Editing a nanobody against Dyadobacter alpha-amylase

Target, alpha-amylase from Dyadobacter (possibly a single domain): MDKTTNSTWPQADIKLTIREFLKVYQKNPLAMAKLQSLIESQPALKEGSHHWRPTSEDGREFTLQRPHTDNLPYILAWSQILDDREVLCAINLDQRKQAALYVTIDQAMYAQDEKLYRFLGPGQIPAELNIEDRNGKSVRLTIPPNTLVIYGKRSMLL

Starting nanobody: EVQLVESGGGLVQAGGSLRLSCAASGFDIELFLTYWYRQAPGKEREWVAAIFGEGFTNYADSVKGRFTISRDNSKNTVYLQMNSLKPEDTAVYYCNVFDLFSPSPKPNYWGQGTQVTVSS

The two are predicted to dock like this:
């Protein structure tokens, strides 16, 4: 069964939540400038296909968290994929509480011992992420309150 | 259904000013990341300015201090005020609206463009 029930998923609710996130996030002009720069320099962010990514707090039970009219999750995680290039994105919509959780990534495009690197996020979160064999392949993200983080391969950095 | 319509281009002497408009219909422009791009003949399209959220703006180095992006949410319109125009600013200017967080297919809408010609 395809997990996408797109016909019942209201765009307006997602956009209002993102607007509220941007209100807080835009008070950090350095982060906003870097986000804009990344959108321009990383074709996958603009031209890639969107893939919601299952997450897990314990690394064992993975669930797919997507915006929903009745229950908006605090953590949204997705990839943008263009050809063999993946950019992993996540938002913590909680205003107070940091999240740390496993997020799946593409199962086929990573070499052994490859890592993901922080493209966007505060300096206190890991600059590098080890890829683990959990639910296929996954990484463990740390996402401060009201924060967008973006990770990708080192070879995609300009 | 979704449309972006640029207007306000034209012929202007170097040192002059123009104000471009990007009117959106079919969606609320304030909910999107909005950009101006330009493309000169024989060149690749290049980013000019961006407006995000409730007032974050950014500009390409080549236009910083001369161009100002703004948004009027009541008219669902983004503007580009272009001052101290140079012949190098001659291009077709495009409005682009993009939403990083939408499900696939990702909204990435472009207008038809408006010509700006700066004569020496």
């Amino acid at each position: 069964m395809d997990k996408t029930t797109n016909s019942t998923w209201p765009q307006a609710d997602i956009k209002l939540t993102i607007r509220e996130f941007l209100k807080v996030y835009q008070k950090n002009p350095l982060a906003m400038a870097k986000l804009q720069s990344l959108i321009e320099s990383q074709p996958a962010l603009k031209e890639g296909s969107h893939h919601w990514r299952p997450t897990s707090e314990d690394g064992r039970e993975f669930t797919l968290q997507r915006p929903h009219t009745d229950n908006l999750p605090y953590i949204l995680a997705w990839s943008q994929i263009l050809d063999d290039r993946e950019v992993l994105c996540a938002i913590n919509l909680d205003q107070r509480k940091q999240a740390a959780l496993y997020v799946t990534i593409d199962q086929a495009m990573y070499a052994q011992d490859e890592k993901l690197y922080r493209f966007l996020g505060p300096g206190q979160i890991p600059a590098e992420l080890n890829i683990e064999d959990r639910n296929g392949k996954s990484v463990r993200l740390t996402i401060p309150p009201n924060t967008l983080v973006i990770y990708g391969k080192r070879s995609m950095l300009l | 259904e979704v449309q972006l319509v640029e207007s306000g281009g034209g012929l202007v002497q170097a040192g002059g000013s123009l104000r471009l408009s990007c009117a959106a219909s079919g969606f609320d422009i304030e909910l999107f990341l909005t950009y101006w791009y330009r493309q000169a003949p024989g060149k690749e399209r290049e980013w000019v300015a961006a407006i995000f959220g409730e007032g974050f703006t950014n500009y390409a180095d080549s236009v910083k201090g001369r161009f100002t992006i703004s948004r009027d949410n009541s008219k669902n319109t983004v503007y580009l005020q272009m001052n101290s125009l140079k012949p190098e600013d001659t291009a077709v200017y495009y409005c682009n609206v993009f939403d990083l967080f939408s499900p696939s297919p990702k909204p990435n809408y472009w207008g038809q463009g408006t010509q700006v010609t700066v004569s020496s």

The site is mostly helical, with a hydrophobic patch around target Leu35, Ile39 and Leu45, strands alongside, and polar neighbours such as Gln26, Gln36 and Lys46. All structures and outcomes here are computed, not measured. Numbering is sequential along each chain. Every mutant is made from the incumbent, the best binder so far, which stays unless beaten.

1. Is L33W+K106N predicted to improve on the starting design? Binder Leu33 in CDR1 grazes target Ile39, and Lys106 in CDR3 skims target residues including His50 and Gln80. Result: No, the two are roughly equal. Trp33 reaches target Leu22, Leu35 and Ile39, while Asn106 stays peripheral. The contacts do not explain why the added packing brings no gain.

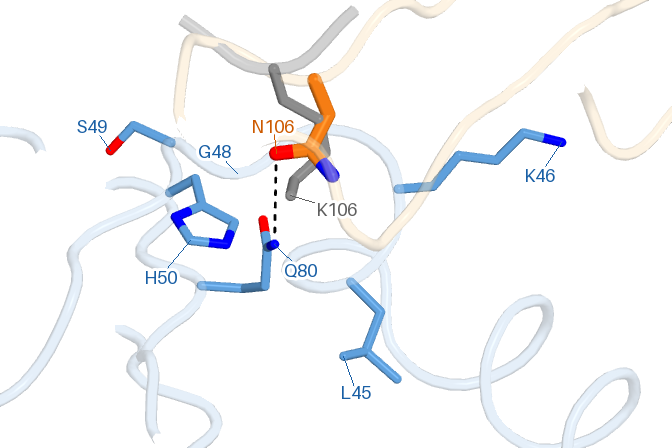
K106N near target Lys46, His50 and Gln80, with the old side chain gray, the new one orange and target residues blue. Throughout, dashed lines are the polar contacts of just the one model drawn; the description keeps to bonds found in a majority of the models.

2. Could P103Y+N108Y give a tighter hold? In CDR3, Pro103 brushes target Gln11, His50 and Trp52, and Asn108 rests on target Lys46. Result: No, the predicted hold is far looser. The mutant has no reliable modelled placement, so crowding or loss of proline's stiffness can only be guessed at.

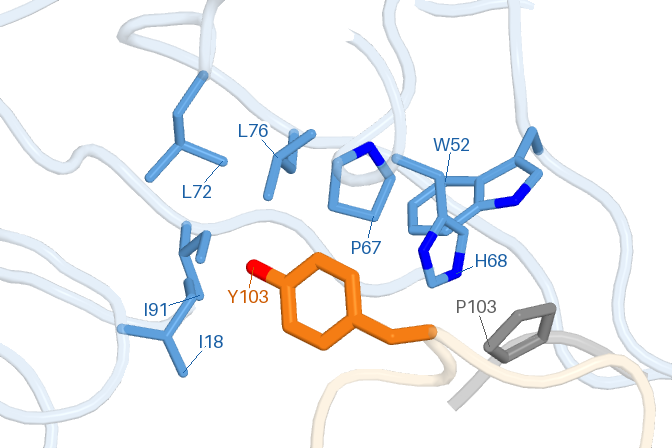
P103Y with target Trp52, Pro67 and His68.

3. Would swapping the incumbent for G53T+L100F improve the binder? Gly53 in CDR2 hardly meets target Gln26, and Leu100 in CDR3 lies against target Leu45. Result: Yes, a predicted improvement, and both edits carry forward. Thr53 hydrogen-bonds to target Gln26, and Phe100 spans target Leu35, Ile39, Leu45 and Trp78. Either gain may outweigh the lost salt bridge between binder Glu30 and target Arg19.

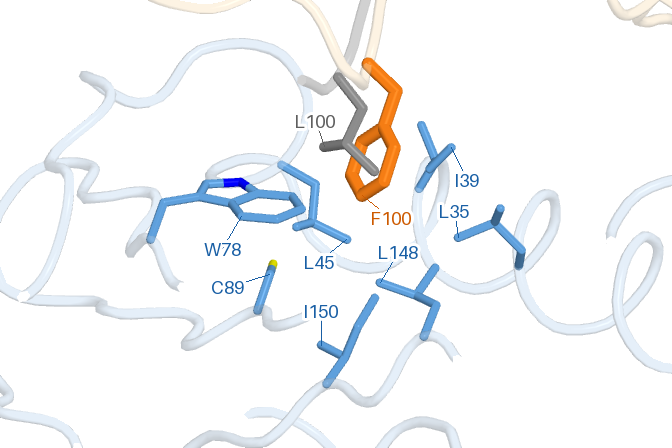
L100F with target Leu35, Ile39, Leu45 and Trp78.

4. What does F56N do to affinity? Phe56 in CDR2 covers target Pro29, Met32 and Ala33. Result: It lowers predicted affinity sharply. Asn56 hydrogen-bonds to the backbone of target Gln26, apparently a poor exchange for a ring covering nonpolar surface.

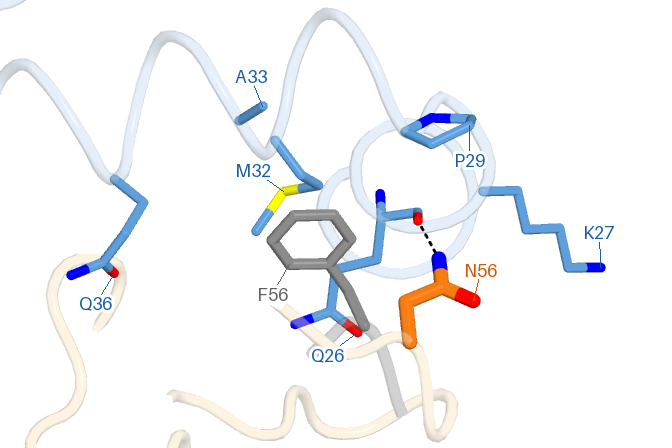
F56N with target Gln26, Pro29, Met32 and Ala33.

5. What is the call on F56L+F100I: keep, cut or indifferent? Binder Phe56 covers target Pro29, Met32 and Ala33, while Phe100 occupies the hydrophobic patch. Result: Cut; predicted binding worsens. Leu56 retains only target Met32, and Ile100 only target Ile39 and Leu45. Hydrophobic character seems insufficient without a ring's reach, though neither edit is tested alone.

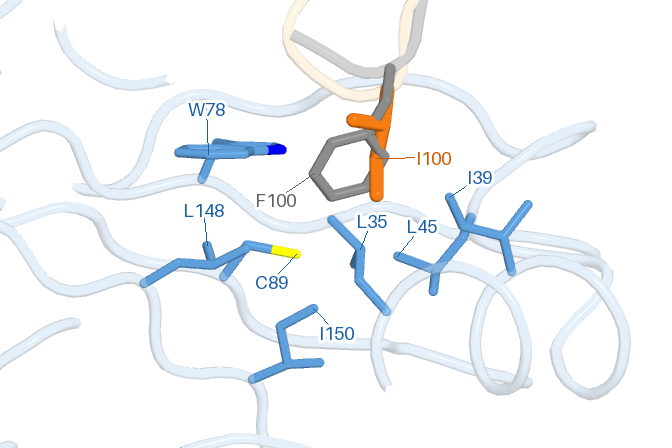
F100I with target Leu35, Ile39, Leu45 and Trp78.

6. Does L33F+T53G give better affinity than the incumbent has? Binder Leu33 grazes target Ile39, and Thr53 hydrogen-bonds to target Gln26. Result: Yes, better predicted affinity, making this the incumbent. Phe33 settles against target Met32, Leu35, Gln36 and Ile39, plausibly repaying the surrendered hydrogen bond. With glycine restored, only L33F+L100F separates the binder from the start.

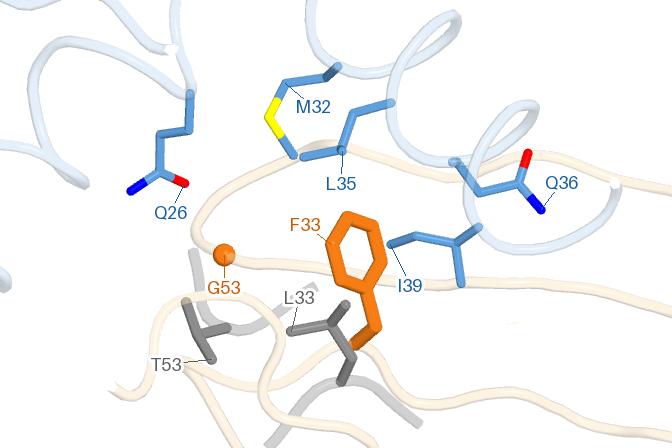
L33F+T53G with target Gln26, Met32, Leu35, Gln36 and Ile39.

7. Is F98T+S104A predicted to be an improvement? In CDR3, Phe98 leans on target Ile39 and Lys46, and Ser104 on target His50. Result: No, a step backward. Thr98 keeps both partners and adds a hydrogen bond to target Lys46, while Ala104 scarcely reaches target His50. The new bond may not compensate for smaller side chains burying less surface.

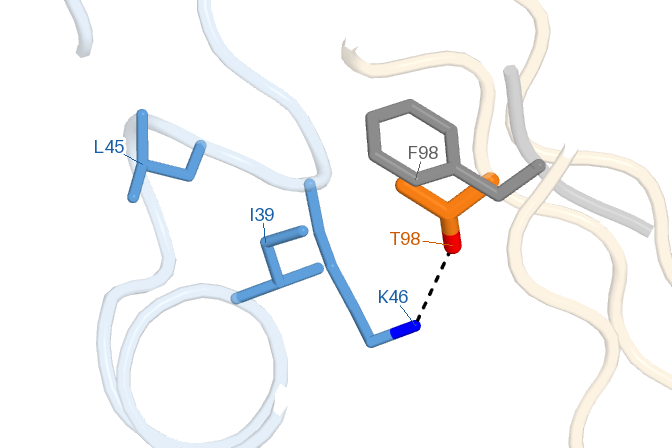
F98T with target Ile39, Leu45 and Lys46.

8. Could F98Y+N108A tighten the hold? Binder Phe98 touches target Ile39 and shares target Lys46 with binder Asn108. Result: No, the modelled hold is looser. Tyr98 adds packing and a backbone hydrogen bond at target Leu45, but Ala108 nearly leaves target Lys46. That loss, or the cost of stripping water from the hydroxyl, may be responsible.

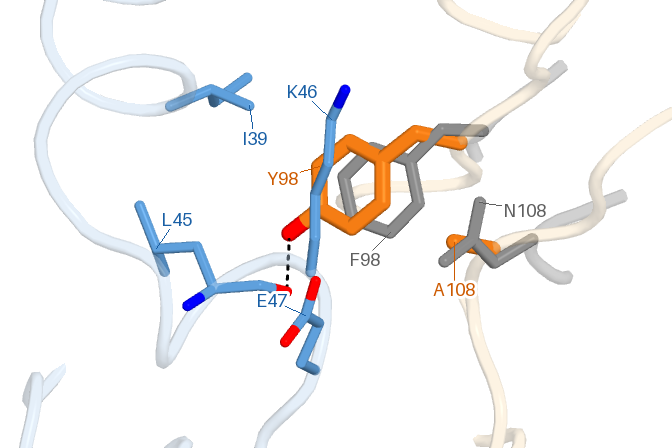
F98Y+N108A with target Ile39, Leu45, Lys46 and Glu47.

9. Would adopting F33Y+N58G improve the binder? Binder Phe33 lies along the target helix from Met32 to Ile39, and Asn58 in CDR2 hydrogen-bonds to target Gln36. Result: No, a large predicted setback. Tyr33 merely brushes target Met32, Gly58 has no lasting contact, and binder Ala50 and Phe56 lose target Gln36. A hydroxyl in nonpolar surroundings and the missing hydrogen bond could both contribute.

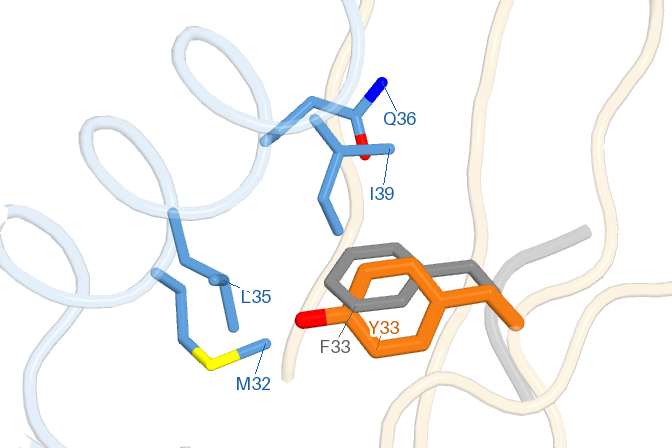
F33Y with target Met32, Leu35, Gln36 and Ile39.

10. What does L31Y do to affinity? Leu31 in CDR1 rests against target Arg19. Result: It raises predicted affinity and joins the incumbent. Tyr31 meets target Leu22 and hydrogen-bonds to target Gln26. Tyrosine probably suits this border because both its ring and its hydroxyl find partners.

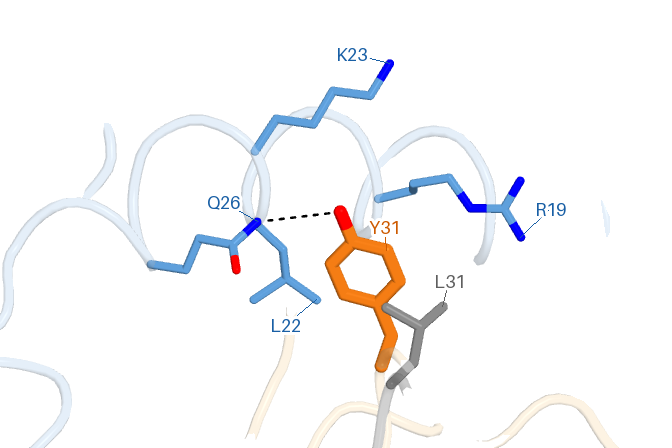
L31Y with target Arg19, Leu22 and Gln26.

11. Keep, cut or indifferent on F98Y+N108V? Binder Phe98 contacts target Ile39 and Lys46, and Asn108 also meets that lysine. Result: Cut; computed binding worsens. Tyr98 again bonds to the backbone of target Leu45, and Val108 stays on target Lys46. However, binder Tyr31 loses its hydrogen bond, and framework Tyr37 and Trp47 stop packing against target Glu40. Suspicion falls on Tyr98, although both mutants carrying it also remove Asn108.

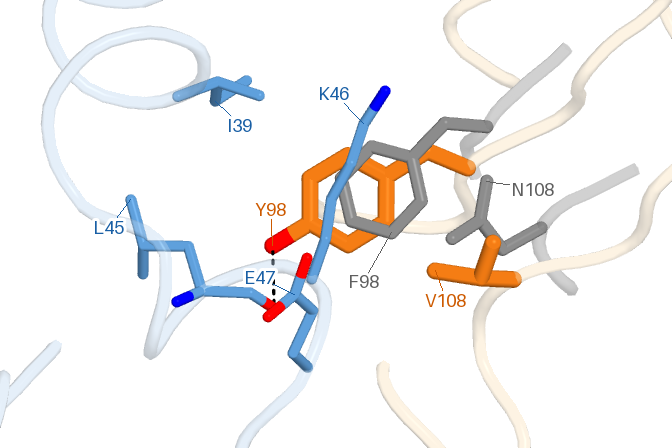
F98Y+N108V with target Ile39, Leu45, Lys46 and Glu47.

12. Does F100I+S104N give better affinity? Binder Phe100 now touches target Leu35, Ile39, Trp78 and Leu148, and Ser104 touches target His50. Result: No, poorer predicted affinity. Asn104 keeps its neighbour, but Ile100 trades target Trp78 and Leu148 for Leu45, and binder Tyr31 loses target Leu22 and Gln26. As in mutant 5, isoleucine seems too short to reach the strands.

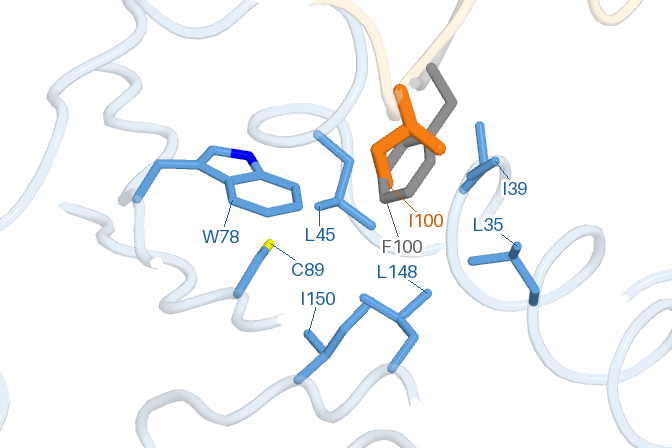
F100I with target Leu35, Ile39, Trp78 and Leu148.

13. Is F101M+S104P predicted to beat the incumbent? In CDR3, Phe101 sits among target Ile18, Leu22, Leu35, Ile91 and Leu148, with Ser104 against target His50. Result: No, a long step backward. Met101 still finds hydrophobic partners, and Pro104 still meets target His50. Yet binder Pro103 loses its backbone hydrogen bond to that histidine, and binder Tyr31 loses target Leu22 and Gln26. Flexible methionine or restrictive proline may shift how the binder sits.

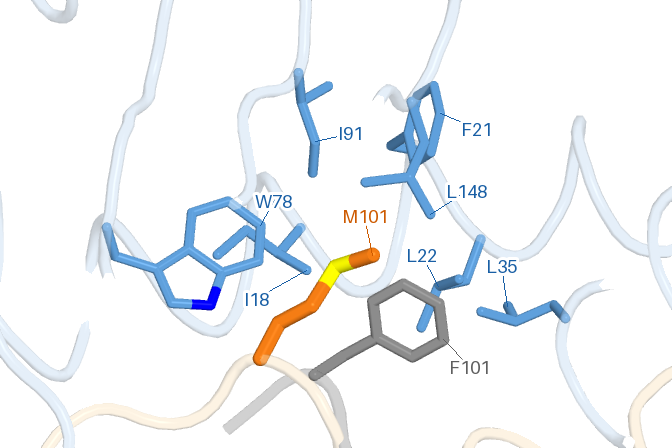
F101M with target Ile18, Phe21, Leu22, Trp78 and Ile91.

14. Could F52Y+S104K give a tighter hold? Phe52 in CDR2 contacts target Leu22, Gln26 and Met32, and Ser104 contacts target His50. Result: No, a looser hold is predicted. Tyr52 loses target Leu22, Lys104 finds no stable partner, and the hydrogen bonds from binder Tyr31 and Pro103 disappear. Either edit might unsettle its neighbours.

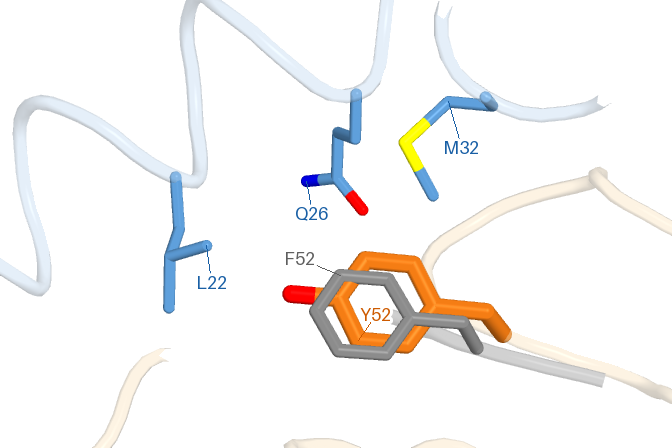
F52Y with target Leu22, Gln26 and Met32.

15. Would switching to N58Q+F101Q improve the binder? Binder Asn58 hydrogen-bonds to target Gln36, and Phe101 fills a hydrophobic pocket between the target's helices and strands. Result: No, a severe predicted setback. Gln58 exchanges the bond for contact with target Ala33, while Gln101 lies against target Lys15, Ile18 and Arg19. The pocket probably disfavors a polar amide, and a salt bridge gained between binder Asp99 and target Lys15 does not rescue the pair.

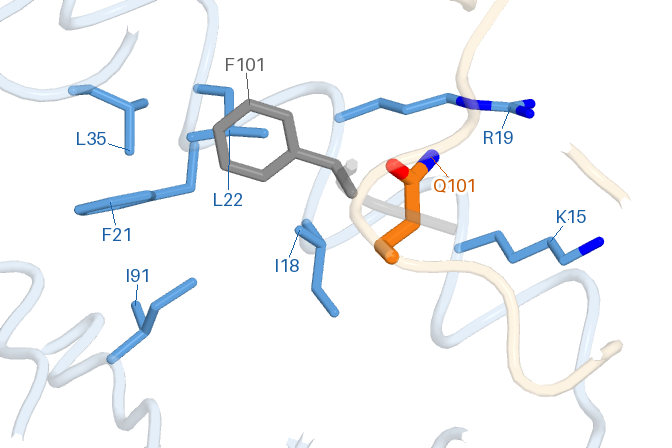
F101Q with target Lys15, Ile18, Arg19 and Leu22.

16. What does Y35S+S104Y do to affinity? Tyr35 in CDR1 lies against target Gln36 and Glu40, and Ser104 against target His50. Result: It raises predicted affinity, and both edits carry forward. Ser35 makes no persistent contact, while Tyr104 reaches target Gln11. The new ring contact may help, or the smaller Ser35 may ease crowding; the contacts do not settle which.

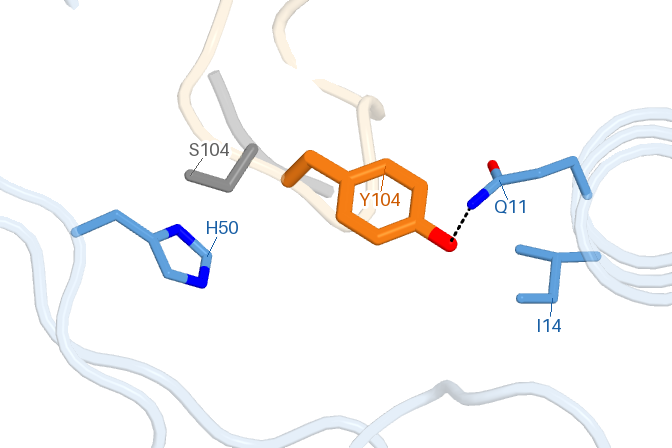
S104Y with target Gln11, Ile14 and His50.

17. Keep, cut or indifferent on Y31R+F33L? Binder Tyr31 touches target Arg19 and Leu22 and bonds to Gln26, while binder Phe33 covers target Met32, Leu35, Gln36 and Ile39. Result: Cut; predicted binding worsens. Arg31 brings positive charge near target Arg19, and Leu33 gives up target Leu35 and Ile39. Repulsion and thinner packing are both plausible causes.

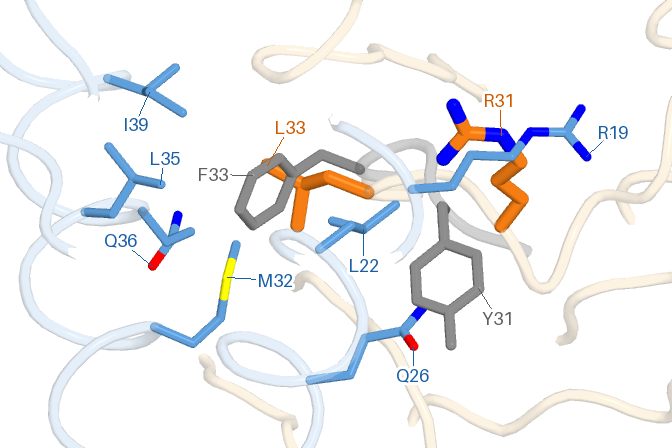
Y31R+F33L with target Arg19, Gln26, Leu35 and Ile39.

The best design is mutant 16, which carries L31Y+L33F+Y35S+L100F+S104Y and is predicted to bind far better than the start.

Final sequence: EVQLVESGGGLVQAGGSLRLSCAASGFDIEYFFTSWYRQAPGKEREWVAAIFGEGFTNYADSVKGRFTISRDNSKNTVYLQMNSLKPEDTAVYYCNVFDFFSPYPKPNYWGQGTQVTVSS

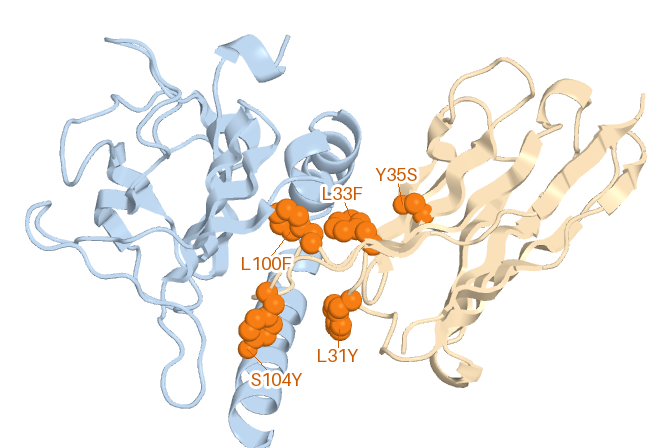
The whole final complex, with the target pale blue, the binder pale orange and side chains that differ from the start as orange spheres.

What does this target want from a binder? The predictions favor phenylalanine at binder positions 33, 100 and 101 across the hydrophobic surface around target Leu35, flanked by binder Phe52, Phe56 and Phe98. Single edits give the clearest support to Phe56 and to Tyr31, whose hydroxyl suits target Gln26.

At the polar edge, the favored design keeps hydrogen bonds from binder Asn58 to target Gln36, binder Tyr37 to target Glu40 and Lys46, binder Asn96 to target Lys46, and binder Asn108 to target Glu47. It also retains its own Pro103 and takes Ser35 and Tyr104 as a pair.

Mostly on the evidence of paired edits, the predictions disfavor replacing the interface phenylalanines with aliphatic or polar residues, adding hydroxyls to binder rings 33, 52 or 98, and placing positive charge beside target Arg19. An extra hydrogen bond or salt bridge is not expected to pay for lost aromatic packing at those phenylalanines.